# Nanobody design review: a Daphnia RNase H type-1 domain-containing protein

Target, the RNase H type-1 domain-containing protein from Daphnia: MYNQMHPDFTVDRNGYVIVYIDGACPGNGIQGARGGIGVWFGNNHPLNVSEPLRRHEFIHTNPTNQVAEIKAAIRACELLRNYGVERVVIFTDSQYLIDSITDWIFTWQSNGWRTYQGQPVVHKALYEELLFWTRDFDCVEWSHVPSHYNKADSLAKIGAESY

Starting nanobody, numbered sequentially along the chain: QVQLVESGGGLVQAGGSLRLSCAASGSIFGIQRMGWYRQAPGKQRELVAAINSGGKANYADSVKGRFTISRDNAKNTVYLQMNSLKPGDTAVYYCNLMLIRDFKLIYYWGQGTQVTVSS

Co-folded model of the target and the binder:
């Protein structure tokens, strides 16, 4: 009898692995702000993530909830790719993240990463890293969940407090 | 339950070849992917090659062009042909199977087979 060496993942009805992500940034954009990420695969799942954002990860940009949420997505996708997951549904309470990665990013890539008003898109490098991790999945779906029901919320808050 | 039986490991000189095989048996309905990982002493386990149910193969960059994964669906067996072996290929090679059961994506692993490439 051979032992399992990877944890199981929960899948939805269509065979997509289910993950929740969240970012927390107490102080949101203020100097001295803290950041944390949460990634939730299931209750007491061994791959659940609760981590602080390191100071150098955002010391040269003001930390925001947006930075934390993009970083949580990157961490989730990196983990899932490293475990060979091919199809994923990502739950987030950030409609901005969803709209960015599923819609606006295609316009940004075609116009030199400019907003509607012609300004440089903030966090281009983070979005490019997220694209790097998502493009090799067979399927990635993004689904909004209200923040009260986001399973990753406590992981992100604990991560922000664990400096 | 699922059983994975690996064979084909051993000692080989650099430049040589080995063929690993892994037969899956038991409750194996719903296989999504079969493949090979390896782990050298002091390193983390890494993907070597995998083949999905549609026959698409994926390889680590370090083995592309030298290793070939193939699958016999009738026998539920996956093979790894390893050519042009290098000392850096020395590791324990683990067969891996990925399947969906009861709304879970589940991984099964073989016990591992040692591959040693001498210079």
């Amino acid at each position: 009898m051979y032992n399992q060496m990877h944890p199981d993942f929960t899948v939805d009805r269509n065979g997509y692995v289910i993950v929740y992500i969240d970012g927390a940034c107490p102080g949101n954009g203020i100097q001295g702000a803290r950041g944390g990420i949460g990634v939730w695969f299931g209750n007491n799942h061994p791959l659940n993530v609760s981590e602080p954002l390191r100071r150098h990860e955002f010391i040269h940009t003001n930390p925001t909830n947006q930075v934390a949420e993009i970083k949580a997505a990157i961490r989730a996708c990196e983990l899932l790719r490293n475990y060979g997951v091919e199809r994923v549904v990502i739950f987030t309470d950030s409609q901005y993240l969803i709209d960015s990665i599923t819609d606006w990013i295609f316009t940004w890539q075609s116009n030199g990463w400019r907003t509607y008003q012609g300004q440089p898109v903030v966090h281009k490098a983070l979005y490019e890293e997220l694209l790097f991790w998502t493009r090799d999945f067979d399927c990635v779906e993004w689904s909004h969940v209200p923040s009260h029901y986001n399973k990753a919320d406590s992981l992100a808050k604990i991560g922000a407090e664990s400096y | 339950q699922v059983q994975l039986v690996e064979s084909g490991g051993g000692l080989v000189q650099a430049g040589g070849s080995l063929r690993l095989s892994c037969a899956a048996s038991g409750s194996i309905f719903g296989i999504q992917r079969m493949g090979w990982y390896r782990q050298a002493p002091g390193k983390q386990r890494e993907l070597v090659a995998a083949i999905n149910s549609g026959g698409k193969a994926n390889y680590a960059d370090s083995v592309k062009g030298r290793f070939t994964i193939s699958r016999d669906n009738a026998k539920n067996t996956v093979y790894l042909q390893m050519n042009s072996l290098k000392p850096g290929d020395t590791a324990v090679y683990y067969c891996n199977l990925m399947l969906i059961r009861d709304f879970k994506l589940i991984y099964y692993w073989g016990q591992g087979t040692q591959v040693t490439v001498s210079s």

All structures here, and the effect of every substitution, are inferred from computed predictions rather than measured.

## CDR3 along the target strand

The predicted outcome of I100→L for engagement of the target is a large loss. In the starting nanobody, the first template, I100 of CDR3 rests against target G15, whereas the variant has no reliable bound pose. Leucine is just as large and hydrophobic, so the fit probably depends on where the side chain branches. I100 stays.

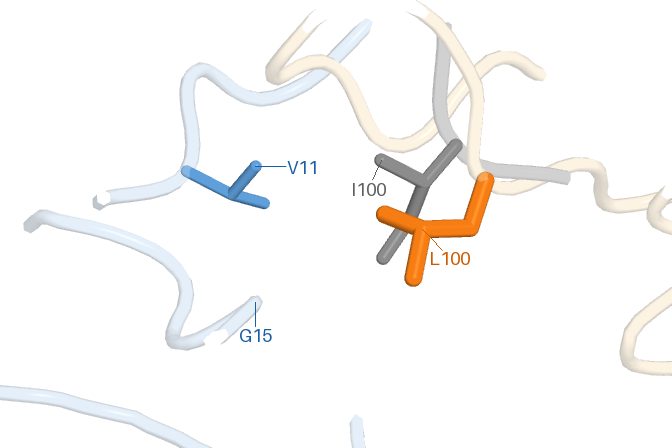
I100→L is shown near target V11 and G15, with the old side chain gray, the new one orange and target residues blue. The close-ups each come from a single predicted structure, whose polar contacts are dashed; the description keeps to bonds found in a majority of the models.

The L105→W substitution severely compromises predicted affinity and is discarded. L105 in CDR3 makes a backbone hydrogen bond with target F9 and packs against F9 and V17. With tryptophan, the binder cannot be placed with confidence, which suggests that this hydrophobic site has no room for an indole ring.

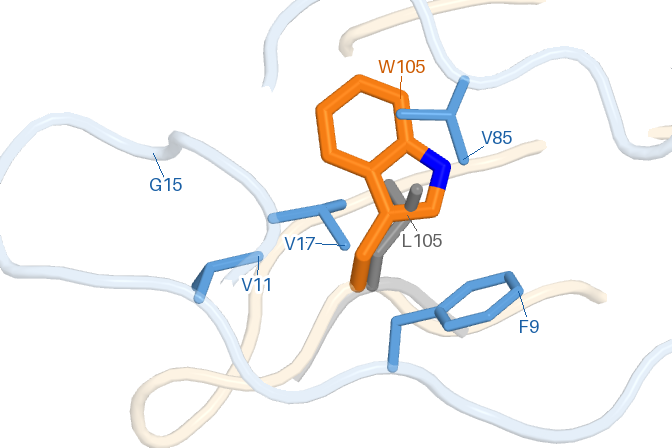
L105→W is shown among target F9, V11, G15, V17 and V85.

Predicted binding, given F103→L, stays level. Both residues keep this CDR3 position's backbone hydrogen bond with target V11. Phenylalanine lies against target D12 and R13, while leucine leans on V11, apparently a fair exchange. The template keeps F103.

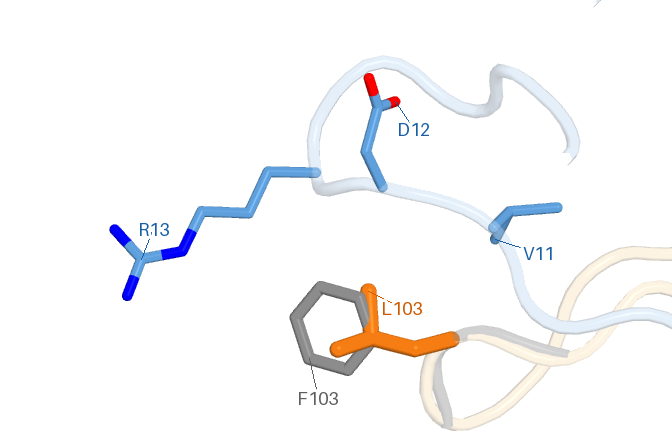
F103→L is shown beside target V11, D12 and R13.

## CDR1, CDR2 and the target's E86 loop

K56→R probably makes no difference to modelled binding. K56 in CDR2 has no lasting target contact. Arginine forms a salt bridge with target E86, and binder N52 gains a hydrogen bond to the same residue. The cost of ordering and desolvating these polar groups may cancel the benefit, and K56 stays.

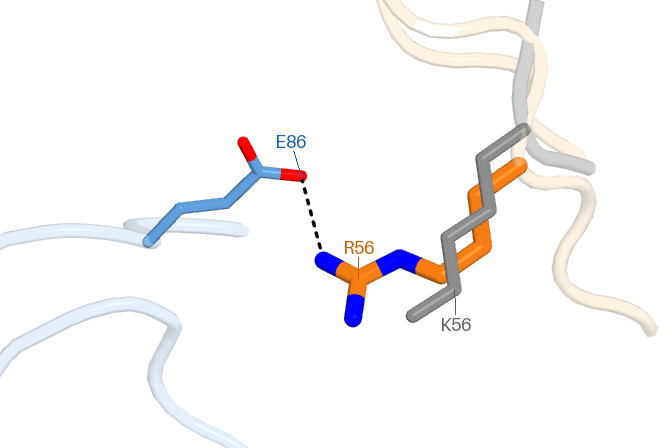
K56→R is shown with target E86.

My expectation from the prediction is that G30→N strengthens binding. Neither residue at this CDR1 position touches the target consistently, so the contacts do not explain the gain. Replacing a flexible glycine might steady the loop. This variant becomes the template.

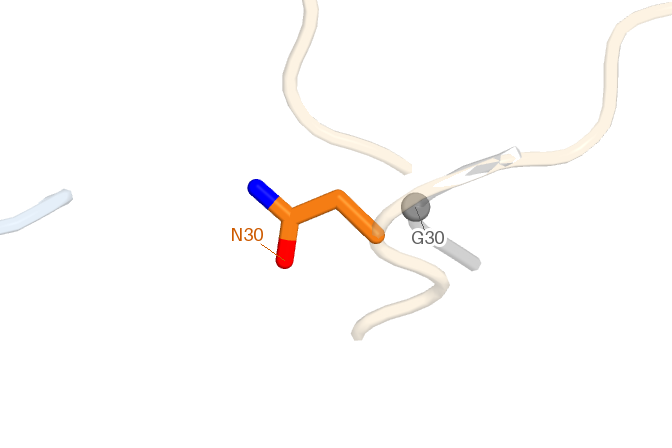
G30→N is shown with no target residue close enough to draw.

Carrying N52→R, the binder is predicted to bind worse than the template. N52 in CDR2 only grazes target E86. Arginine packs against it and forms salt bridges with target E86 and D138, while binder R33 also pairs with E86. Crowding two arginines around one carboxylate may cost more than it returns, and N52 is retained.

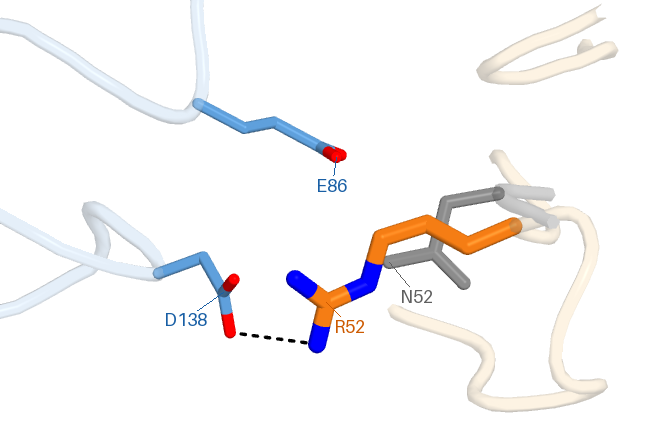
N52→R is shown with target E86 and D138.

## CDR3 between the target's N-terminal region and G84

For K104→R, the computed outcome is essentially no change. This CDR3 position trades lysine's hydrogen bond to target T10 for packing and a salt bridge with target D8. Either long, basic side chain seems able to find a polar partner here. The template keeps K104.

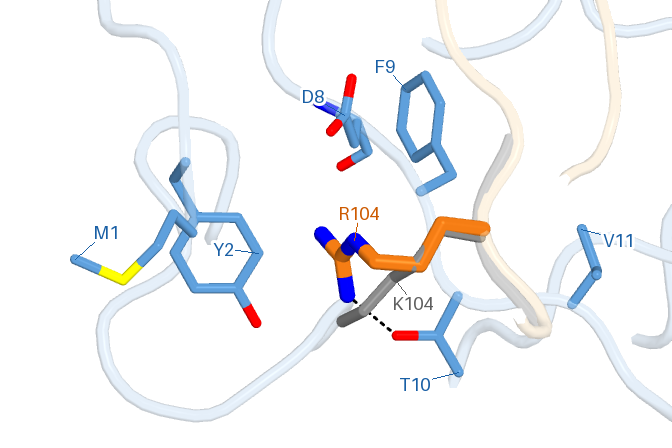
K104→R is shown with nearby target residues, including D8, F9 and T10.

The M98→Y substitution compromises predicted affinity. M98 in CDR3 packs against target G84. Tyrosine instead hydrogen-bonds to that residue's backbone, and binder R33 gains packing and a salt bridge with target E86. Flexible, nonpolar methionine may simply fit this surface better than a rigid ring, and it remains in the template.

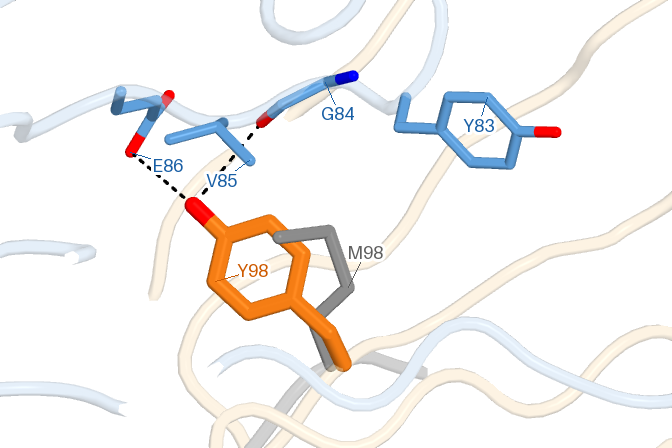
M98→Y is shown against target Y83, G84, V85 and E86.

With F103→G, modelled binding drops. The backbone hydrogen bond with target V11 survives, but the packing against target D12 and R13 goes. Since leucine is tolerated, the position appears to need some side-chain packing, or a backbone less mobile than glycine's, more than an aromatic ring. F103 stays.

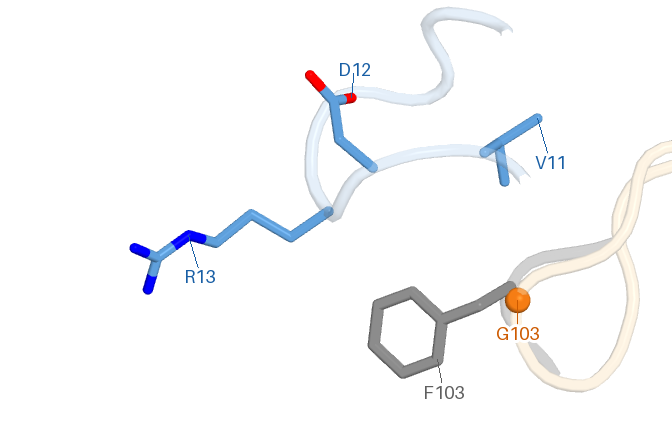
F103→G is shown beside target V11, D12 and R13.

Y107→N is predicted to improve binding. Tyrosine at this CDR3 position touches target H6, F9 and Y83 and hydrogen-bonds to the Y83 backbone, while asparagine keeps only the H6 contact. Lost contacts do not explain a gain, though a smaller residue may let the surrounding interface settle. N107 joins N30 in the template.

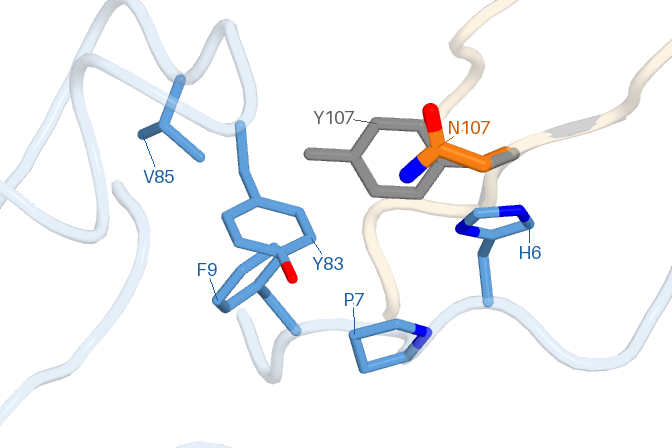
Y107→N is shown among target H6, P7, F9, Y83 and V85.

## CDR1 and CDR2 facing target R81, G84 and E86

My reading of the prediction is that R33→H greatly weakens binding. In the current template, R33 of CDR1 lies against target G84, and with histidine no dependable pose emerges. The shorter, mostly neutral ring probably lacks the reach or charge needed there. R33 is kept.

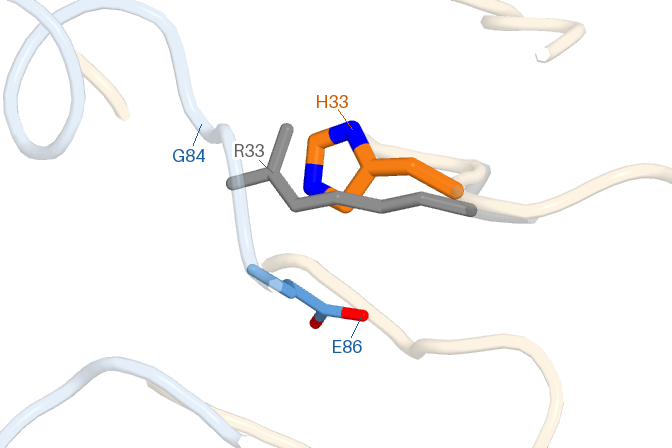
R33→H is shown near target G84 and E86, with the variant laid onto the template's pose.

Carrying N58→E, the binder is expected to bind better than the template. N58 in CDR2 makes no persistent contact, whereas glutamate forms a salt bridge with R81 on a target helix. It also sits near the like charge of target E86, but the attraction appears to outweigh that repulsion. E58 is carried forward with N30 and N107.

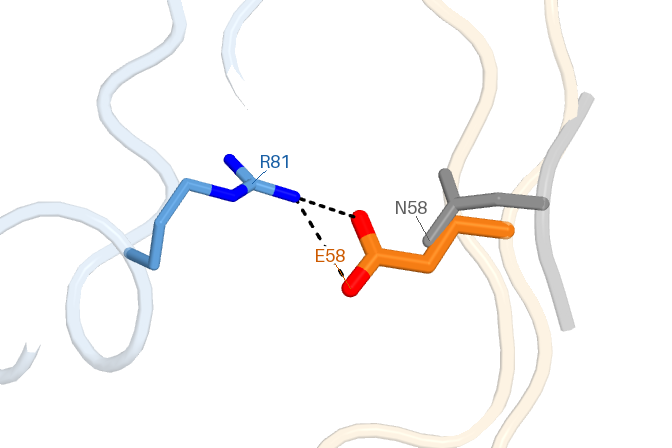
N58→E is shown with target R81.

The predicted result of R33→A is a large loss of engagement. In the updated template, R33 packs against target G84 and forms a salt bridge with E86, despite the nearby positive charge of target R81. With alanine, the binder adopts a different pose in which A33 merely brushes target R135. Arginine seems to help fix the binder's orientation, and it stays.

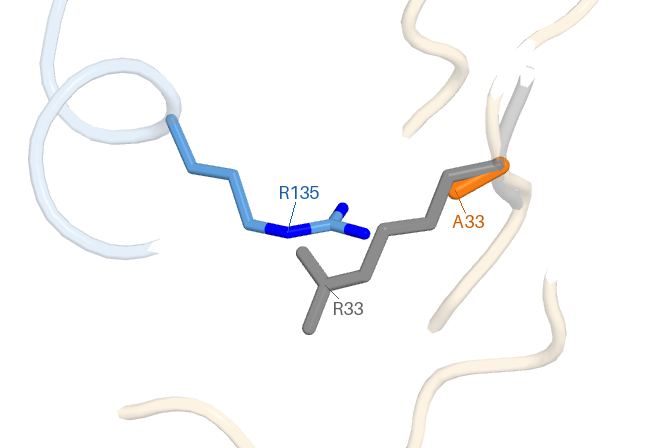
R33→A is shown near target R135, with the template binder laid onto the new pose.

## CDR3 beside target H6 and D8

The I106→T substitution leaves predicted affinity about the same. Both β-branched residues rest against target D8, so this CDR3 contact does not seem to require a fully hydrophobic side chain. Binder K104 loses its hydrogen bond to target T10 at no evident cost. The template keeps I106.

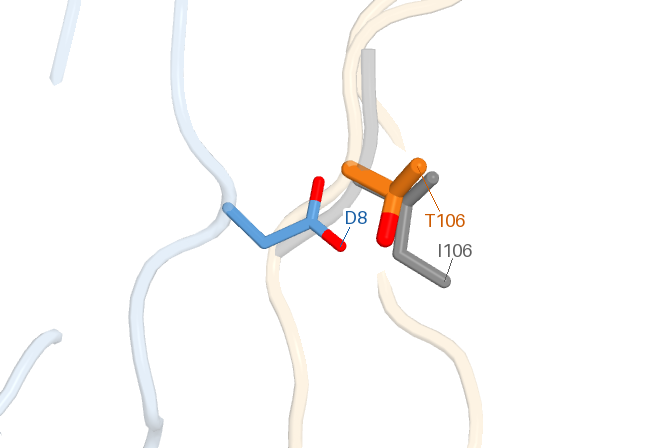
I106→T is shown with target D8.

Computed binding, given N107→W, drops sharply. Tryptophan packs against target Y83 in place of H6, and binder framework residue Y37 also loses its hold on H6. With asparagine ahead of both tyrosine and tryptophan, bulk here probably disturbs how the binder seats against the target. N107 stays.

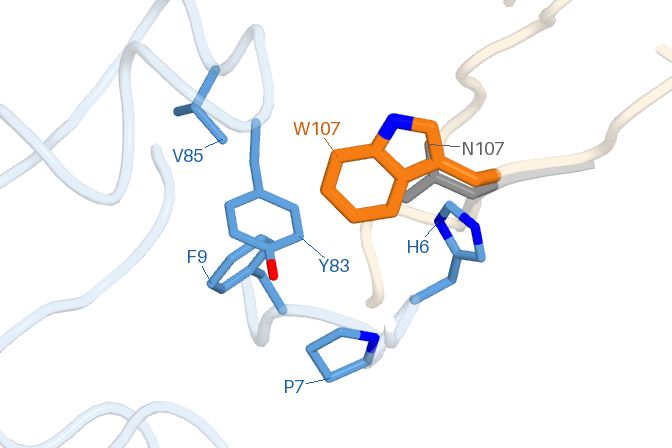
N107→W is shown among target H6, P7, F9, Y83 and V85.

## Contacts at target E86 and V11

R33→G is expected to impair binding severely. Glycine has no side chain to replace arginine's contacts with target G84 and E86, and the variant finds no convincing pose. Histidine, alanine and glycine all fare badly, pointing to a need for arginine's length and perhaps its charge. The template is unchanged.

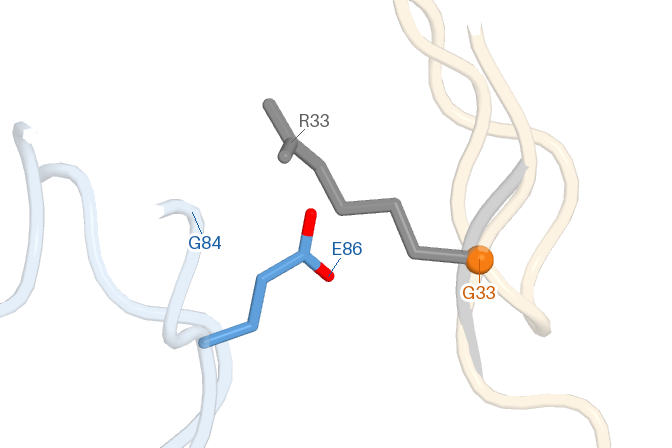
R33→G is shown near target G84 and E86, with the variant laid onto the template's pose.

I expect from the modelling that N52→P weakens binding. In this template, N52 both packs against target E86 and hydrogen-bonds to it. Proline keeps the packing but cannot donate a hydrogen bond, and it may distort CDR2. As arginine also loses ground, a compact polar residue seems to suit the position, and N52 stays.

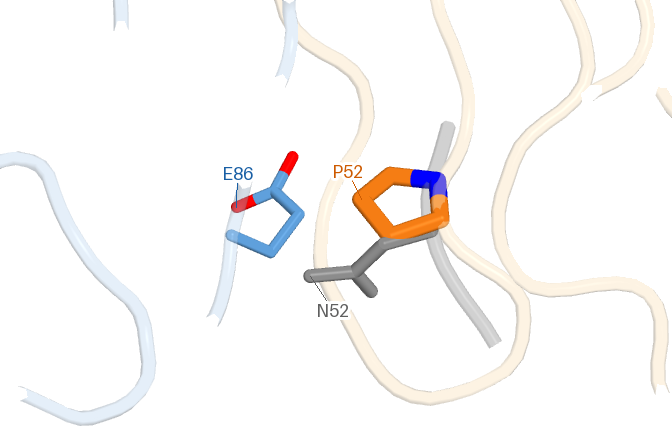
N52→P is shown with target E86.

Carrying F103→L, now alongside N30, E58 and N107, the binder is predicted to bind like the template. Leucine retains the backbone hydrogen bond with target V11 but loses the packing on D12 and R13, this time with nothing in its place. Glycine's penalty may therefore owe more to flexibility than to lost packing. F103 is retained.

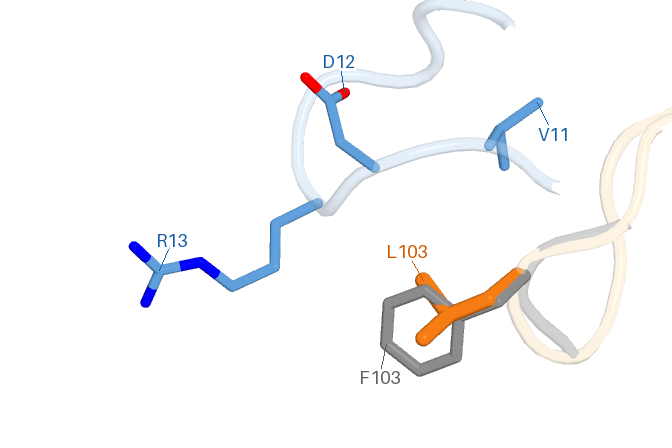
F103→L is shown beside target V11, D12 and R13.

## The interface as a whole

The best-ranked design is G30→N + N58→E + Y107→N. It has a confidently modelled interface and is predicted to bind far better than the starting nanobody.

Its sequence: QVQLVESGGGLVQAGGSLRLSCAASGSIFNIQRMGWYRQAPGKQRELVAAINSGGKAEYADSVKGRFTISRDNAKNTVYLQMNSLKPGDTAVYYCNLMLIRDFKLINYWGQGTQVTVSS

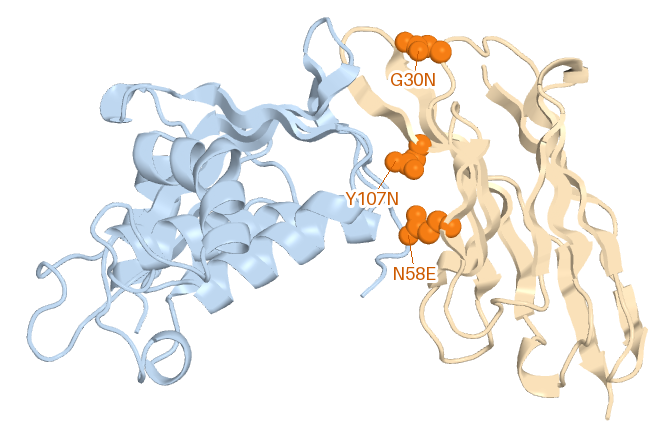
The whole complex is shown with the target pale blue, the binder pale orange and the side chains from G30→N + N58→E + Y107→N as orange spheres.

The predictions favor a CDR3 whose backbone pairs with target V11 and F9 through binder positions 103 and 105. Closely fitting aliphatic residues support that pairing, with I100 against target G15 and L105 against target F9 and V17. On the binder, position 103 accepts phenylalanine or leucine, 104 lysine or arginine, and 106 isoleucine or threonine. Position 107 does best with a small, polar asparagine, which meets target H6 alongside framework Y37 and W109.

Around the target's G84 and E86, the predictions favor the binder's long, basic R33, flexible M98 and compact hydrogen-bond donor N52, with acidic E58 facing target R81. They also prefer N30 to glycine in the binder, for reasons the contacts leave open.

The binder substitutions most to avoid are leucine at 100, tryptophan at 105 or 107, and shorter residues at 33. Tyrosine at 98, glycine at 103, and arginine or proline at 52 carry smaller predicted penalties. Extra salt bridges to target E86 bring no predicted gain in the variants at 52, 56 and 98, so fit appears to be a better guide than added contacts.